# Nanobody variants against small ribosomal subunit protein bS6

The target is small ribosomal subunit protein bS6 from an unclassified Chloroflexota bacterium.

Target sequence: MANRPYELMYLIQPGADEERLGAVSERIQSTITSLGGAVQKVVPPVRRRLAYEIGRHREGQYQVMEFTLPTEQARELDRTIKLTEDILRHLVVRRDGSKKEG

Starting nanobody, numbered sequentially along the chain: QVQLQESGGGLVQAGGSLRLSCTTSGFEGGYMLDSWFRQAPGEEREFVGMIFSGDGSTRYADSVKGRFTISRDNAKNTFYLQMNSLKTEDTAVYYCAHETITIIGGKIVPELGPWGQGTQVTVSS

Structure prediction before any mutation:
């Protein structure tokens, strides 16, 4: 079936420097492409103080990607992201219809 | 618009229990987490606990750990705060919120909100 639009949001540990952030980003982008998807947008990361503690951190770095992917591959992408060491939390959301992309 | 509404507050004796509900209506995109905060008069809003959307794991403030539990019912678009062994120090207005992620001017803007209107919990001695 045709590719569908997705959004990935993830939180990276605050100790990751720019090189490590880039490596994580490139790995995810390569995974999306290898699964038959296409990366449409990679938003630069932003460091943010958290209202909560996660893994002993009260700070983290958010990154967002917009991409297309065959729907049947979303679970495999999610599994690959779960195995990425520097990522504290992530969420893959399918964007049905033409929303706020405008 | 996404709207959140708290319910379940009230007056309870110390040592008692209450369960708060937070129901979401409107458009429901992806949320990184759902959270509870509280605010006593003259104080700043205080984190109580949260539940992550991805894996359902929870985190709690030290002051409530072991006494409060957050759970979620996705079929009802509702998450809960079960409060046990209540103390007078738990008296506050309780608020729920989502952490949402938006892109404004090409930048990621993670924010807590939208917020509910709050529900009063009063614990009498």
């Amino acid at each position: 079936m045709a590719n569908r639009p997705y959004e990935l949001m993830y939180l990276i540990q605050p100790g990751a420097d720019e090189e490590r952030l880039g490596a994580v980003s490139e790995r995810i982008q390569s995974t999306i492409t290898s699964l038959g998807g296409a990366v449409q947008k990679v938003v630069p990361p932003v460091r943010r103080r958290l209202a909560y503690e996660i893994g002993r951190h009260r700070e983290g770095q958010y990154q967002v990607m917009e991409f297309t992917l065959p729907t049947e591959q979303a679970r495999e992408l999610d599994r690959t992201i779960k195995l990425t060491e520097d990522i504290l939390r992530h969420l893959v959301v399918r964007r049905d219809g033409s929303k706020k992309e405008g | 618009q996404v709207q959140l509404q708290e319910s379940g507050g009230g007056l309870v004796q110390a040592g008692g229990s209450l369960r708060l509900s937070c129901t979401t209506s409107g458009f429901e995109g992806g949320y990184m987490l759902d959270s509870w905060f509280r605010q006593a008069p003259g104080e700043e809003r205080e984190f109580v606990g949260m539940i992550f959307s991805g894996d359902g794991s929870t985190r709690y403030a030290d002051s409530v750990k072991g006494r409060f539990t957050i759970s979620r019912d996705n079929a009802k678009n509702t998450f809960y705060l079960q409060m046990n062994s209540l103390k007078t120090e738990d008296t506050a207005v309780y608020y729920c919120a989502h952490e949402t992620i938006t892109i404004i001017g090409g930048k990621i803007v993670p924010e807590l909100g939208p917020w509910g209107q709050g529900t009063q919990v009063t614990v009498s001695s």

All structures and outcomes described here are computed predictions, and none has been measured.

## Round 1: I108R

I108R, in the binder's CDR3, is predicted to weaken binding relative to the starting design. It trades a branched hydrophobic side chain for a long, positively charged one. Neither version is placed reliably on the target, so contacts cannot explain the loss.

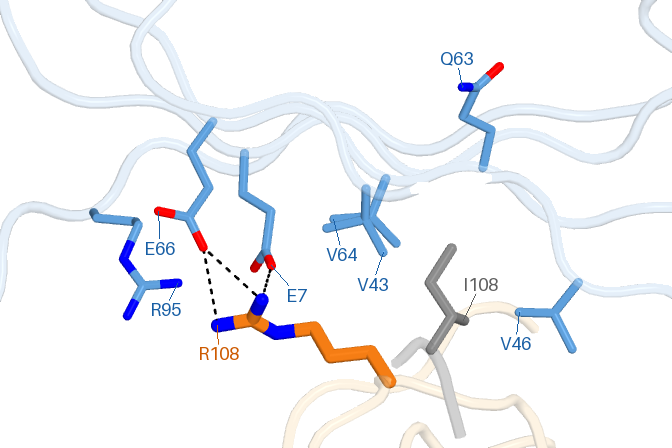
Binder mutation I108R, with the old side chain gray, the new one orange and target residues in blue, including V43, V46, Q63 and V64. Dashes in these pictures mark polar contacts in a single prediction; the text follows the consensus of the predictions, so the two can differ.

## Round 2: P110L

P110L, also in CDR3, scores below the start. Leucine lacks the ring that restrains proline's backbone, so the loop may become looser, although the binding geometry is too uncertain in both designs to tell.

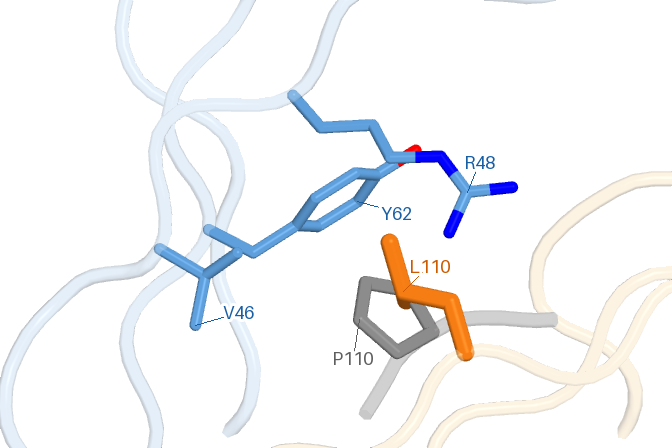
Binder mutation P110L with target V46, R48 and Y62.

## Round 3: D55T

For D55T in CDR2, the predicted effect is negative. Threonine removes a negative charge and adds a branch beside the backbone. With no dependable pose before or after, the loss cannot be assigned to a particular contact.

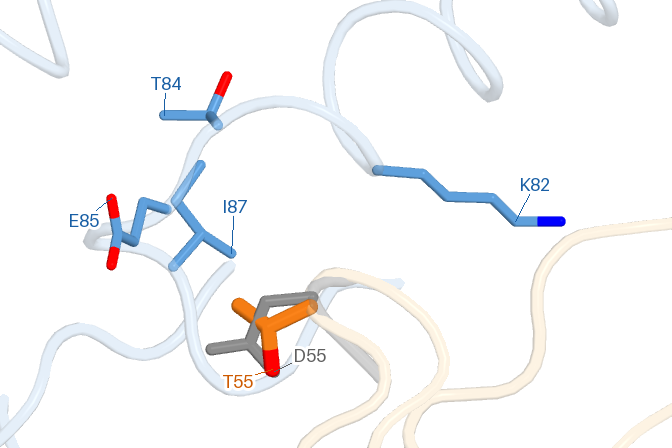
D55T, with the old binder laid onto the new pose and target K82, T84, E85 and I87 drawn.

## Round 4: I108F

With I108F in CDR3, the nanobody is predicted to bind worse than the start. Its placement is again unresolved. Since an aromatic ring and a charged chain both fall short of isoleucine, the position may prefer a compact aliphatic group.

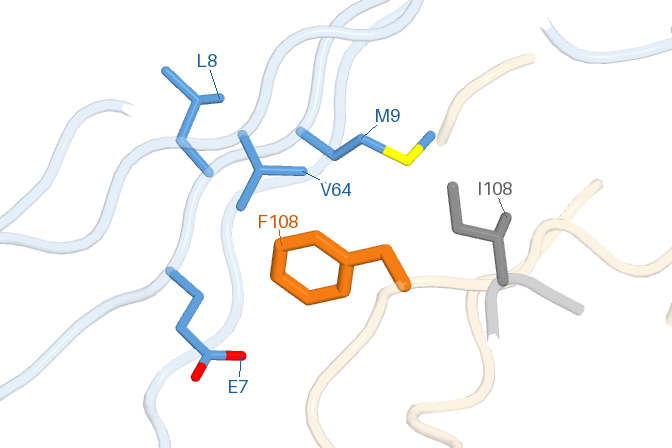
I108F, with the old binder laid onto the new pose and target E7, L8, M9 and V64 drawn.

## Round 5: L33P

L33P in CDR1 scores below the start, which remains the running best. Proline removes a backbone hydrogen bond donor and could distort the loop, but there is no trustworthy complex in which to check this.

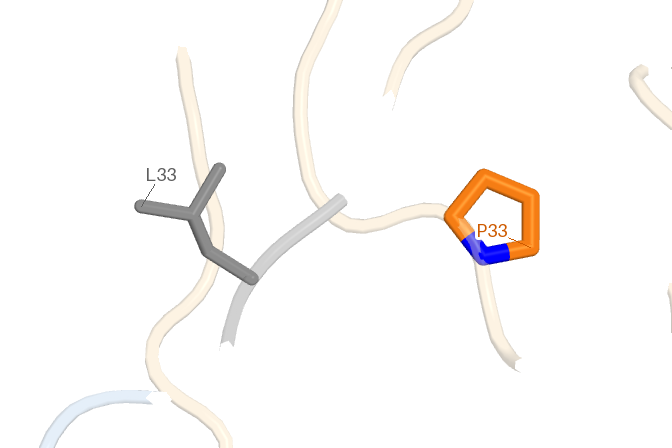
L33P, with the old binder laid onto the new pose and no target residue near enough to draw.

## Round 6: S53L

S53L in CDR2 is predicted to strengthen binding. The nanobody now takes a well-defined position, with its L53 resting against target L91. Replacing a small polar side chain with leucine plausibly supplies a hydrophobic anchor that helps settle the complex. S53L is carried forward as the running best.

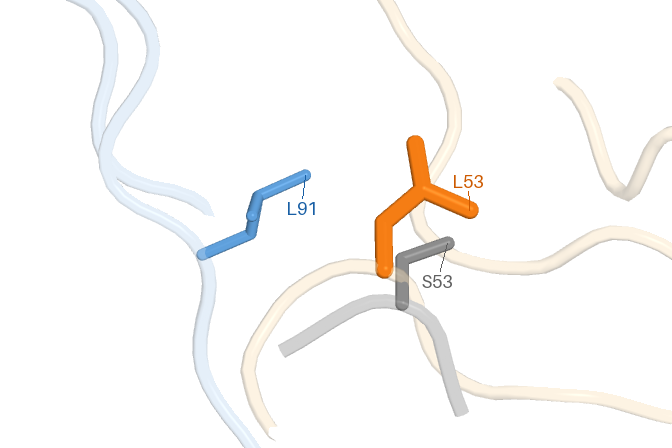
Binder mutation S53L with target L91.

## Round 7: F52I

F52I, at the neighbouring CDR2 position, scores far below the running best. Binder F52 lies against target Y52, I54 and R89, whereas the isoleucine variant has no reliable placement. A broad, flat ring can meet aromatic, aliphatic and arginine side chains at once, and isoleucine probably cannot cover the same surface.

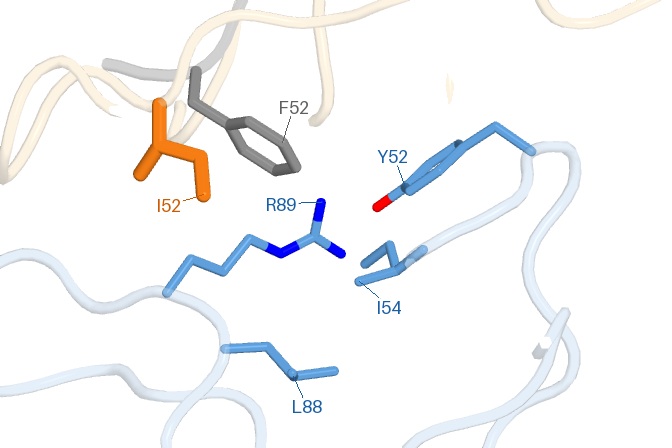
Binder mutation F52I with target Y52, I54, L88 and R89.

## Round 8: D55W

D55W in CDR2 is predicted to weaken binding greatly. Binder D55 only grazes target R89, yet with tryptophan the whole pose becomes uncertain. So light a contact hardly explains the size of the loss. Since threonine also lost ground, a small acidic group near the arginine may matter, with tryptophan's bulk adding a further cost.

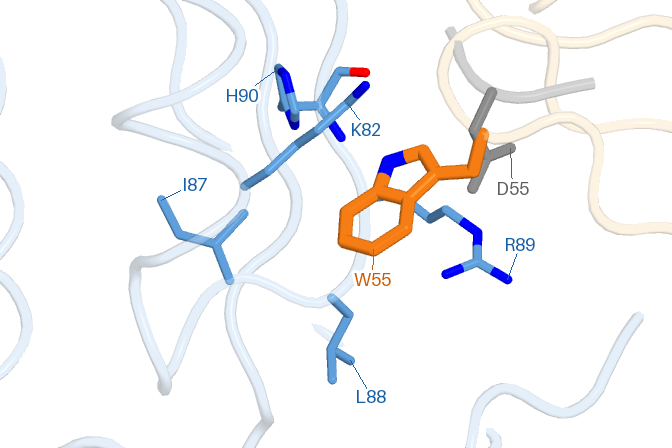
D55W, with the variant laid onto the earlier design's pose and target K82, I87, L88, R89 and H90 drawn.

## Round 9: L112I

L112I in CDR3 leaves predicted binding about the same. Either side chain just brushes target R48, so moving the branch point probably alters little at this edge of the interface. The running best keeps leucine.

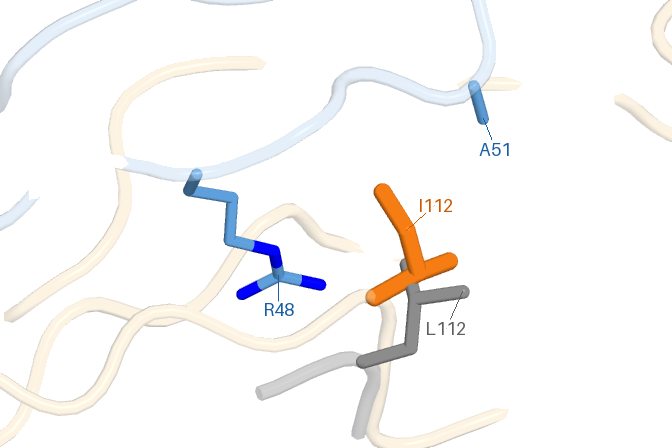
Binder mutation L112I with target R48 and A51.

## Round 10: F27L

The predicted effect of F27L in CDR1 is negative. Binder F27 contacts target K99, near the target's C terminus, and the leucine variant cannot be placed with confidence. The ring may offer a better surface for the lysine's long side chain, or it may support the shape of CDR1.

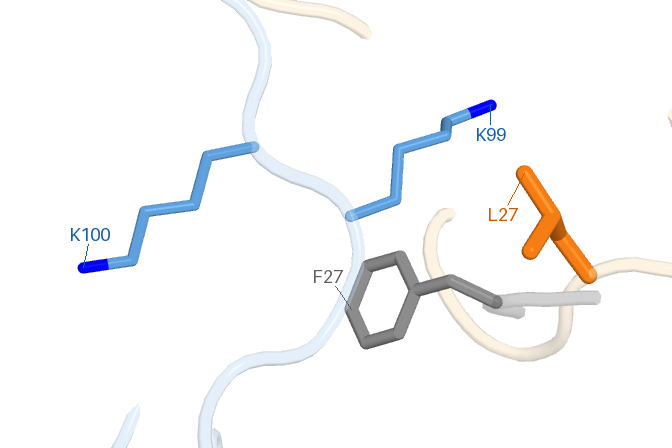
Binder mutation F27L with target K99 and K100.

## Round 11: P110W

P110W in CDR3 gives a design predicted to bind far worse. Binder P110 nestles among target V46, R48 and Y62, and its backbone forms a hydrogen bond to that arginine. With tryptophan, no clear binding mode remains. Together with P110L, this suggests that the site needs proline's compact shape, its backbone restraint, or both.

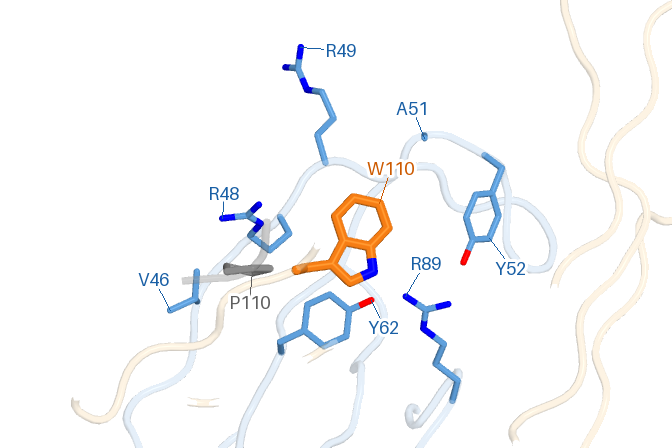
Binder mutation P110W with target residues including V46, R48, Y52 and Y62.

## Round 12: I101L

I101L in CDR3 scores above the running best. Both side chains sit against target M9 and Y62, so the gain may reflect a better fit of leucine's shape to the same hydrophobic patch. Elsewhere, binder framework residue F47 gains contact with target A51, while binder I108 loses contact with target Y62. The contacts alone do not show which change matters. The running best becomes S53L+I101L.

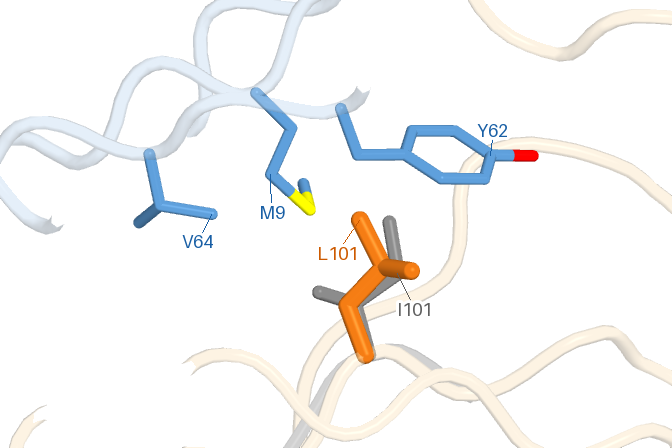
Binder mutation I101L with target M9, Y62 and V64.

## Round 13: S57T

S57T in CDR2 is predicted to weaken binding. Binder S57 forms a hydrogen bond to target R89, whereas threonine merely leans against it. The hydroxyl group is still present, but the added methyl may turn it away from a useful bonding angle. Serine stays.

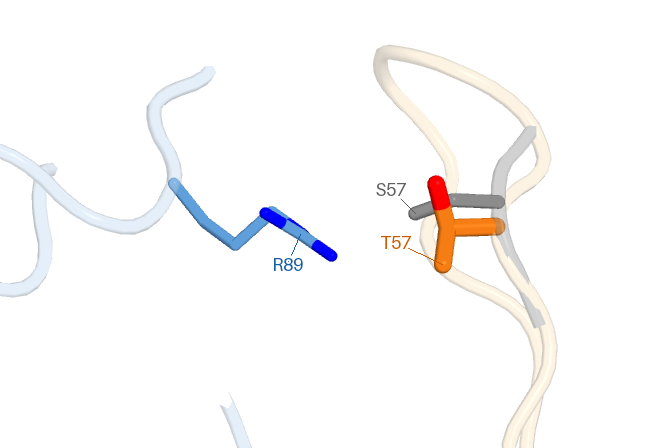
Binder mutation S57T with target R89.

## Round 14: M32V

M32V in CDR1 has a large negative predicted effect. Binder M32 reaches target M9, Y10, Y62, R89, H90 and L91, and valine retains only M9. Binder E99 also stops packing against target Y62, although binder R59 gains contact with target Y52. Methionine's long, flexible chain appears to fit across the target's strands in a way that short, branched valine cannot.

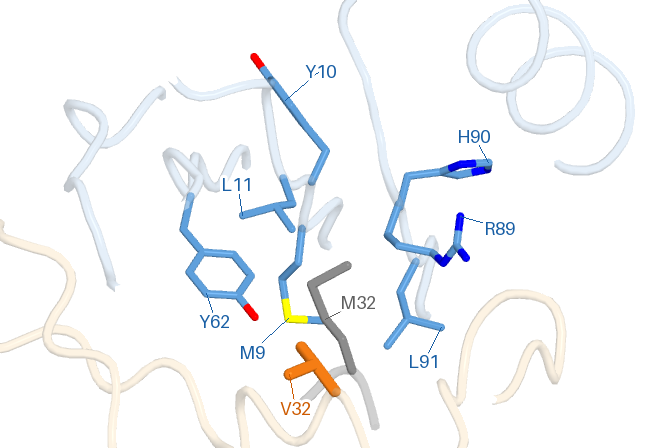
Binder mutation M32V with target residues including M9, Y10, Y62, R89, H90 and L91.

## Round 15: L33W

L33W in CDR1 scores far below the running best. Binder L33 touches target Y52, and with tryptophan the nanobody loses its defined pose. Other binder side chains also gather around this tyrosine, so there may be no room for a large indole ring.

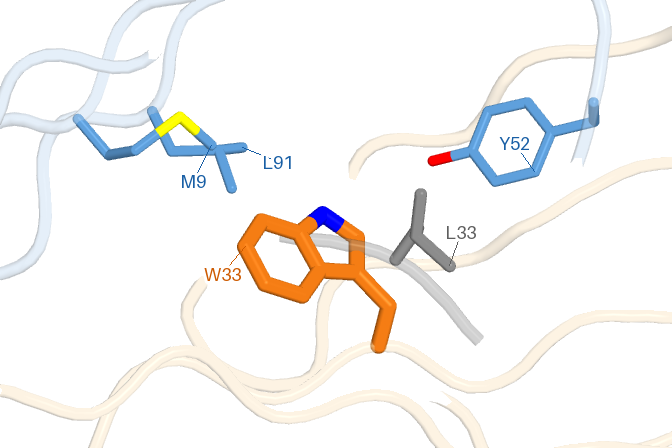
Binder mutation L33W with target M9, Y52 and L91.

## Round 16: R59N

For R59N in CDR2, the predicted effect is roughly neutral. Both residues form a hydrogen bond to the backbone of target E53, and asparagine removes a positive charge close to target R89. Binder E99 gains a hydrogen bond to target Y52, while binder F47 loses contact with target A51. These changes may offset one another, or the preserved hydrogen bond may be what counts. The mutation is not carried forward.

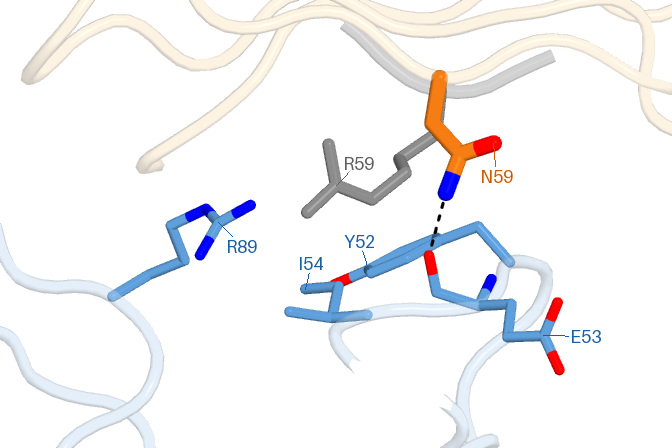
Binder mutation R59N with target Y52, E53, I54 and R89.

## Round 17: G30R

With G30R in CDR1, the nanobody is predicted to bind far better. Glycine makes only glancing contact with target M9. Arginine extends along target E7 and M9 and forms salt bridges with target E7 and E66, while binder R59 also gains contact with target Y52.

The likely reason for the gain is that arginine suits both parts of this patch: its aliphatic stem covers the methionine, and its positive tip meets the paired glutamates. The running best becomes G30R+S53L+I101L.

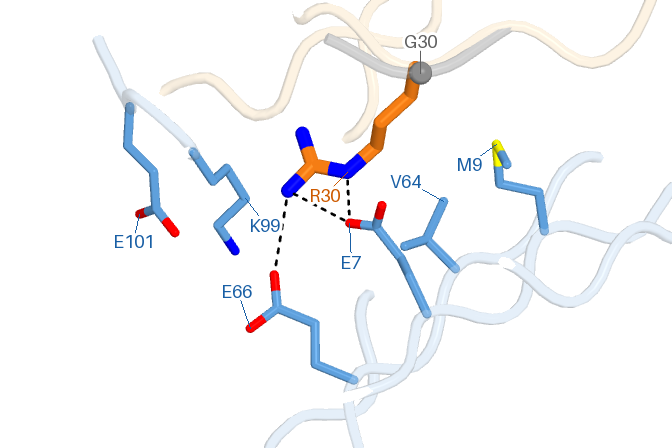
Binder mutation G30R with target residues including E7, M9, V64 and E66.

## Round 18: L33W

L33W, now made in the design carrying G30R, is again predicted to weaken binding greatly. As before, leucine lies against target Y52 and the tryptophan variant has no dependable pose. The repeat suggests a problem of fit at this CDR1 position that the added salt bridges cannot overcome.

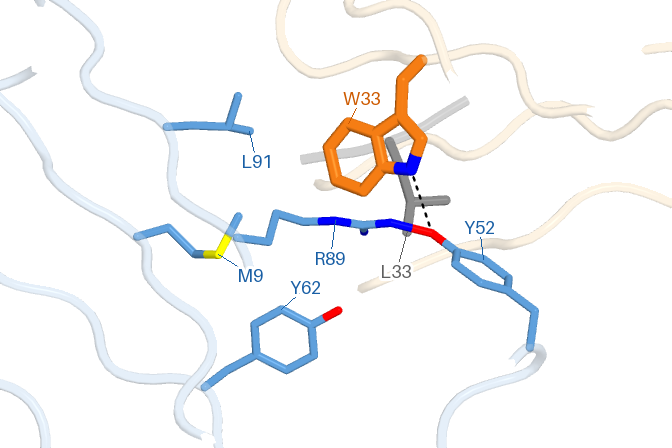
Binder mutation L33W with target M9, Y52, Y62, R89 and L91.

## Round 19: S57D

S57D in CDR2 scores about level with the running best. Serine's hydrogen bond to target R89 gives way to packing and a salt bridge with the same residue. Binder R30 adds a salt bridge to target E101, and binder M32 picks up contact with target L91.

These additions bring no net gain, perhaps because the new charge must shed water to pair. Read alongside S57T, the result suggests that a polar bond to target R89 matters and that either kind will serve. Serine is retained.

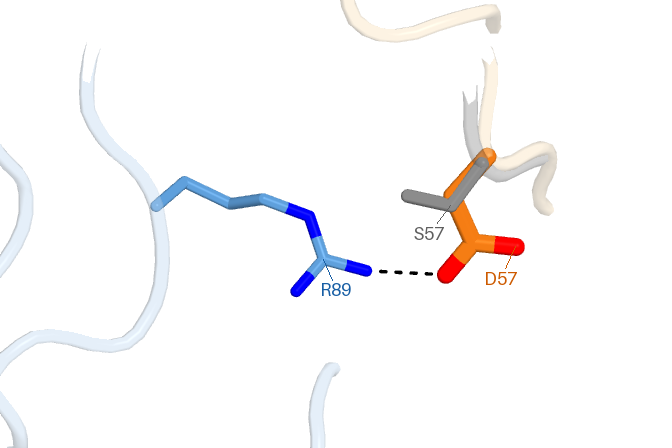
Binder mutation S57D with target R89.

## G30R+S53L+I101L

The best design of the series carries G30R+S53L+I101L. It is predicted to bind far better than the start, and its interface is modelled with confidence.

Final sequence: QVQLQESGGGLVQAGGSLRLSCTTSGFEGRYMLDSWFRQAPGEEREFVGMIFLGDGSTRYADSVKGRFTISRDNAKNTFYLQMNSLKTEDTAVYYCAHETLTIIGGKIVPELGPWGQGTQVTVSS

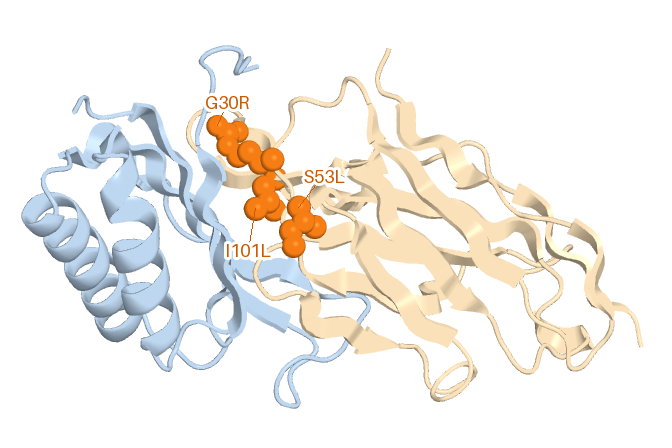
The whole final complex, with the target pale blue, the binder pale orange and the side chains that differ from the start (R30, L53 and L101) as orange spheres.

## What this target wants from a binder

The predictions favor closely fitted hydrophobic side chains over the target's strands. Binder position 32 needs a long, flexible residue such as methionine to reach target M9, Y62 and their neighbours. Leucine is preferred at binder position 53, against target L91, and at binder position 101, against target M9 and Y62. Further along CDR3, I108 covers target V43, V46, Q63 and V64, and binder P110 fits against target V46, R48 and Y62.

Around the target loop carrying Y52 and I54, the favored binder residues are an aromatic F52 and a medium-sized aliphatic L33. Phenylalanine is also preferred to leucine at binder position 27, though its contact with target K99 is absent from the final model.

Among polar groups, the largest predicted gain comes from arginine at binder position 30, facing target E7 and E66. Target R89 favors small polar or acidic partners: binder D55, which forms a salt bridge with it in the final model, and serine or aspartate at binder position 57. Binder E99 pairs with target R48 and Y62, but no mutation tests its importance. The binder tolerates R59N and L112I without benefit.

The predictions argue against tryptophan at binder positions 33, 55 and 110, smaller side chains at 27, 32 and 52, and threonine at 55 or 57. They also disfavor proline at 33, leucine at 110, and arginine or phenylalanine at 108.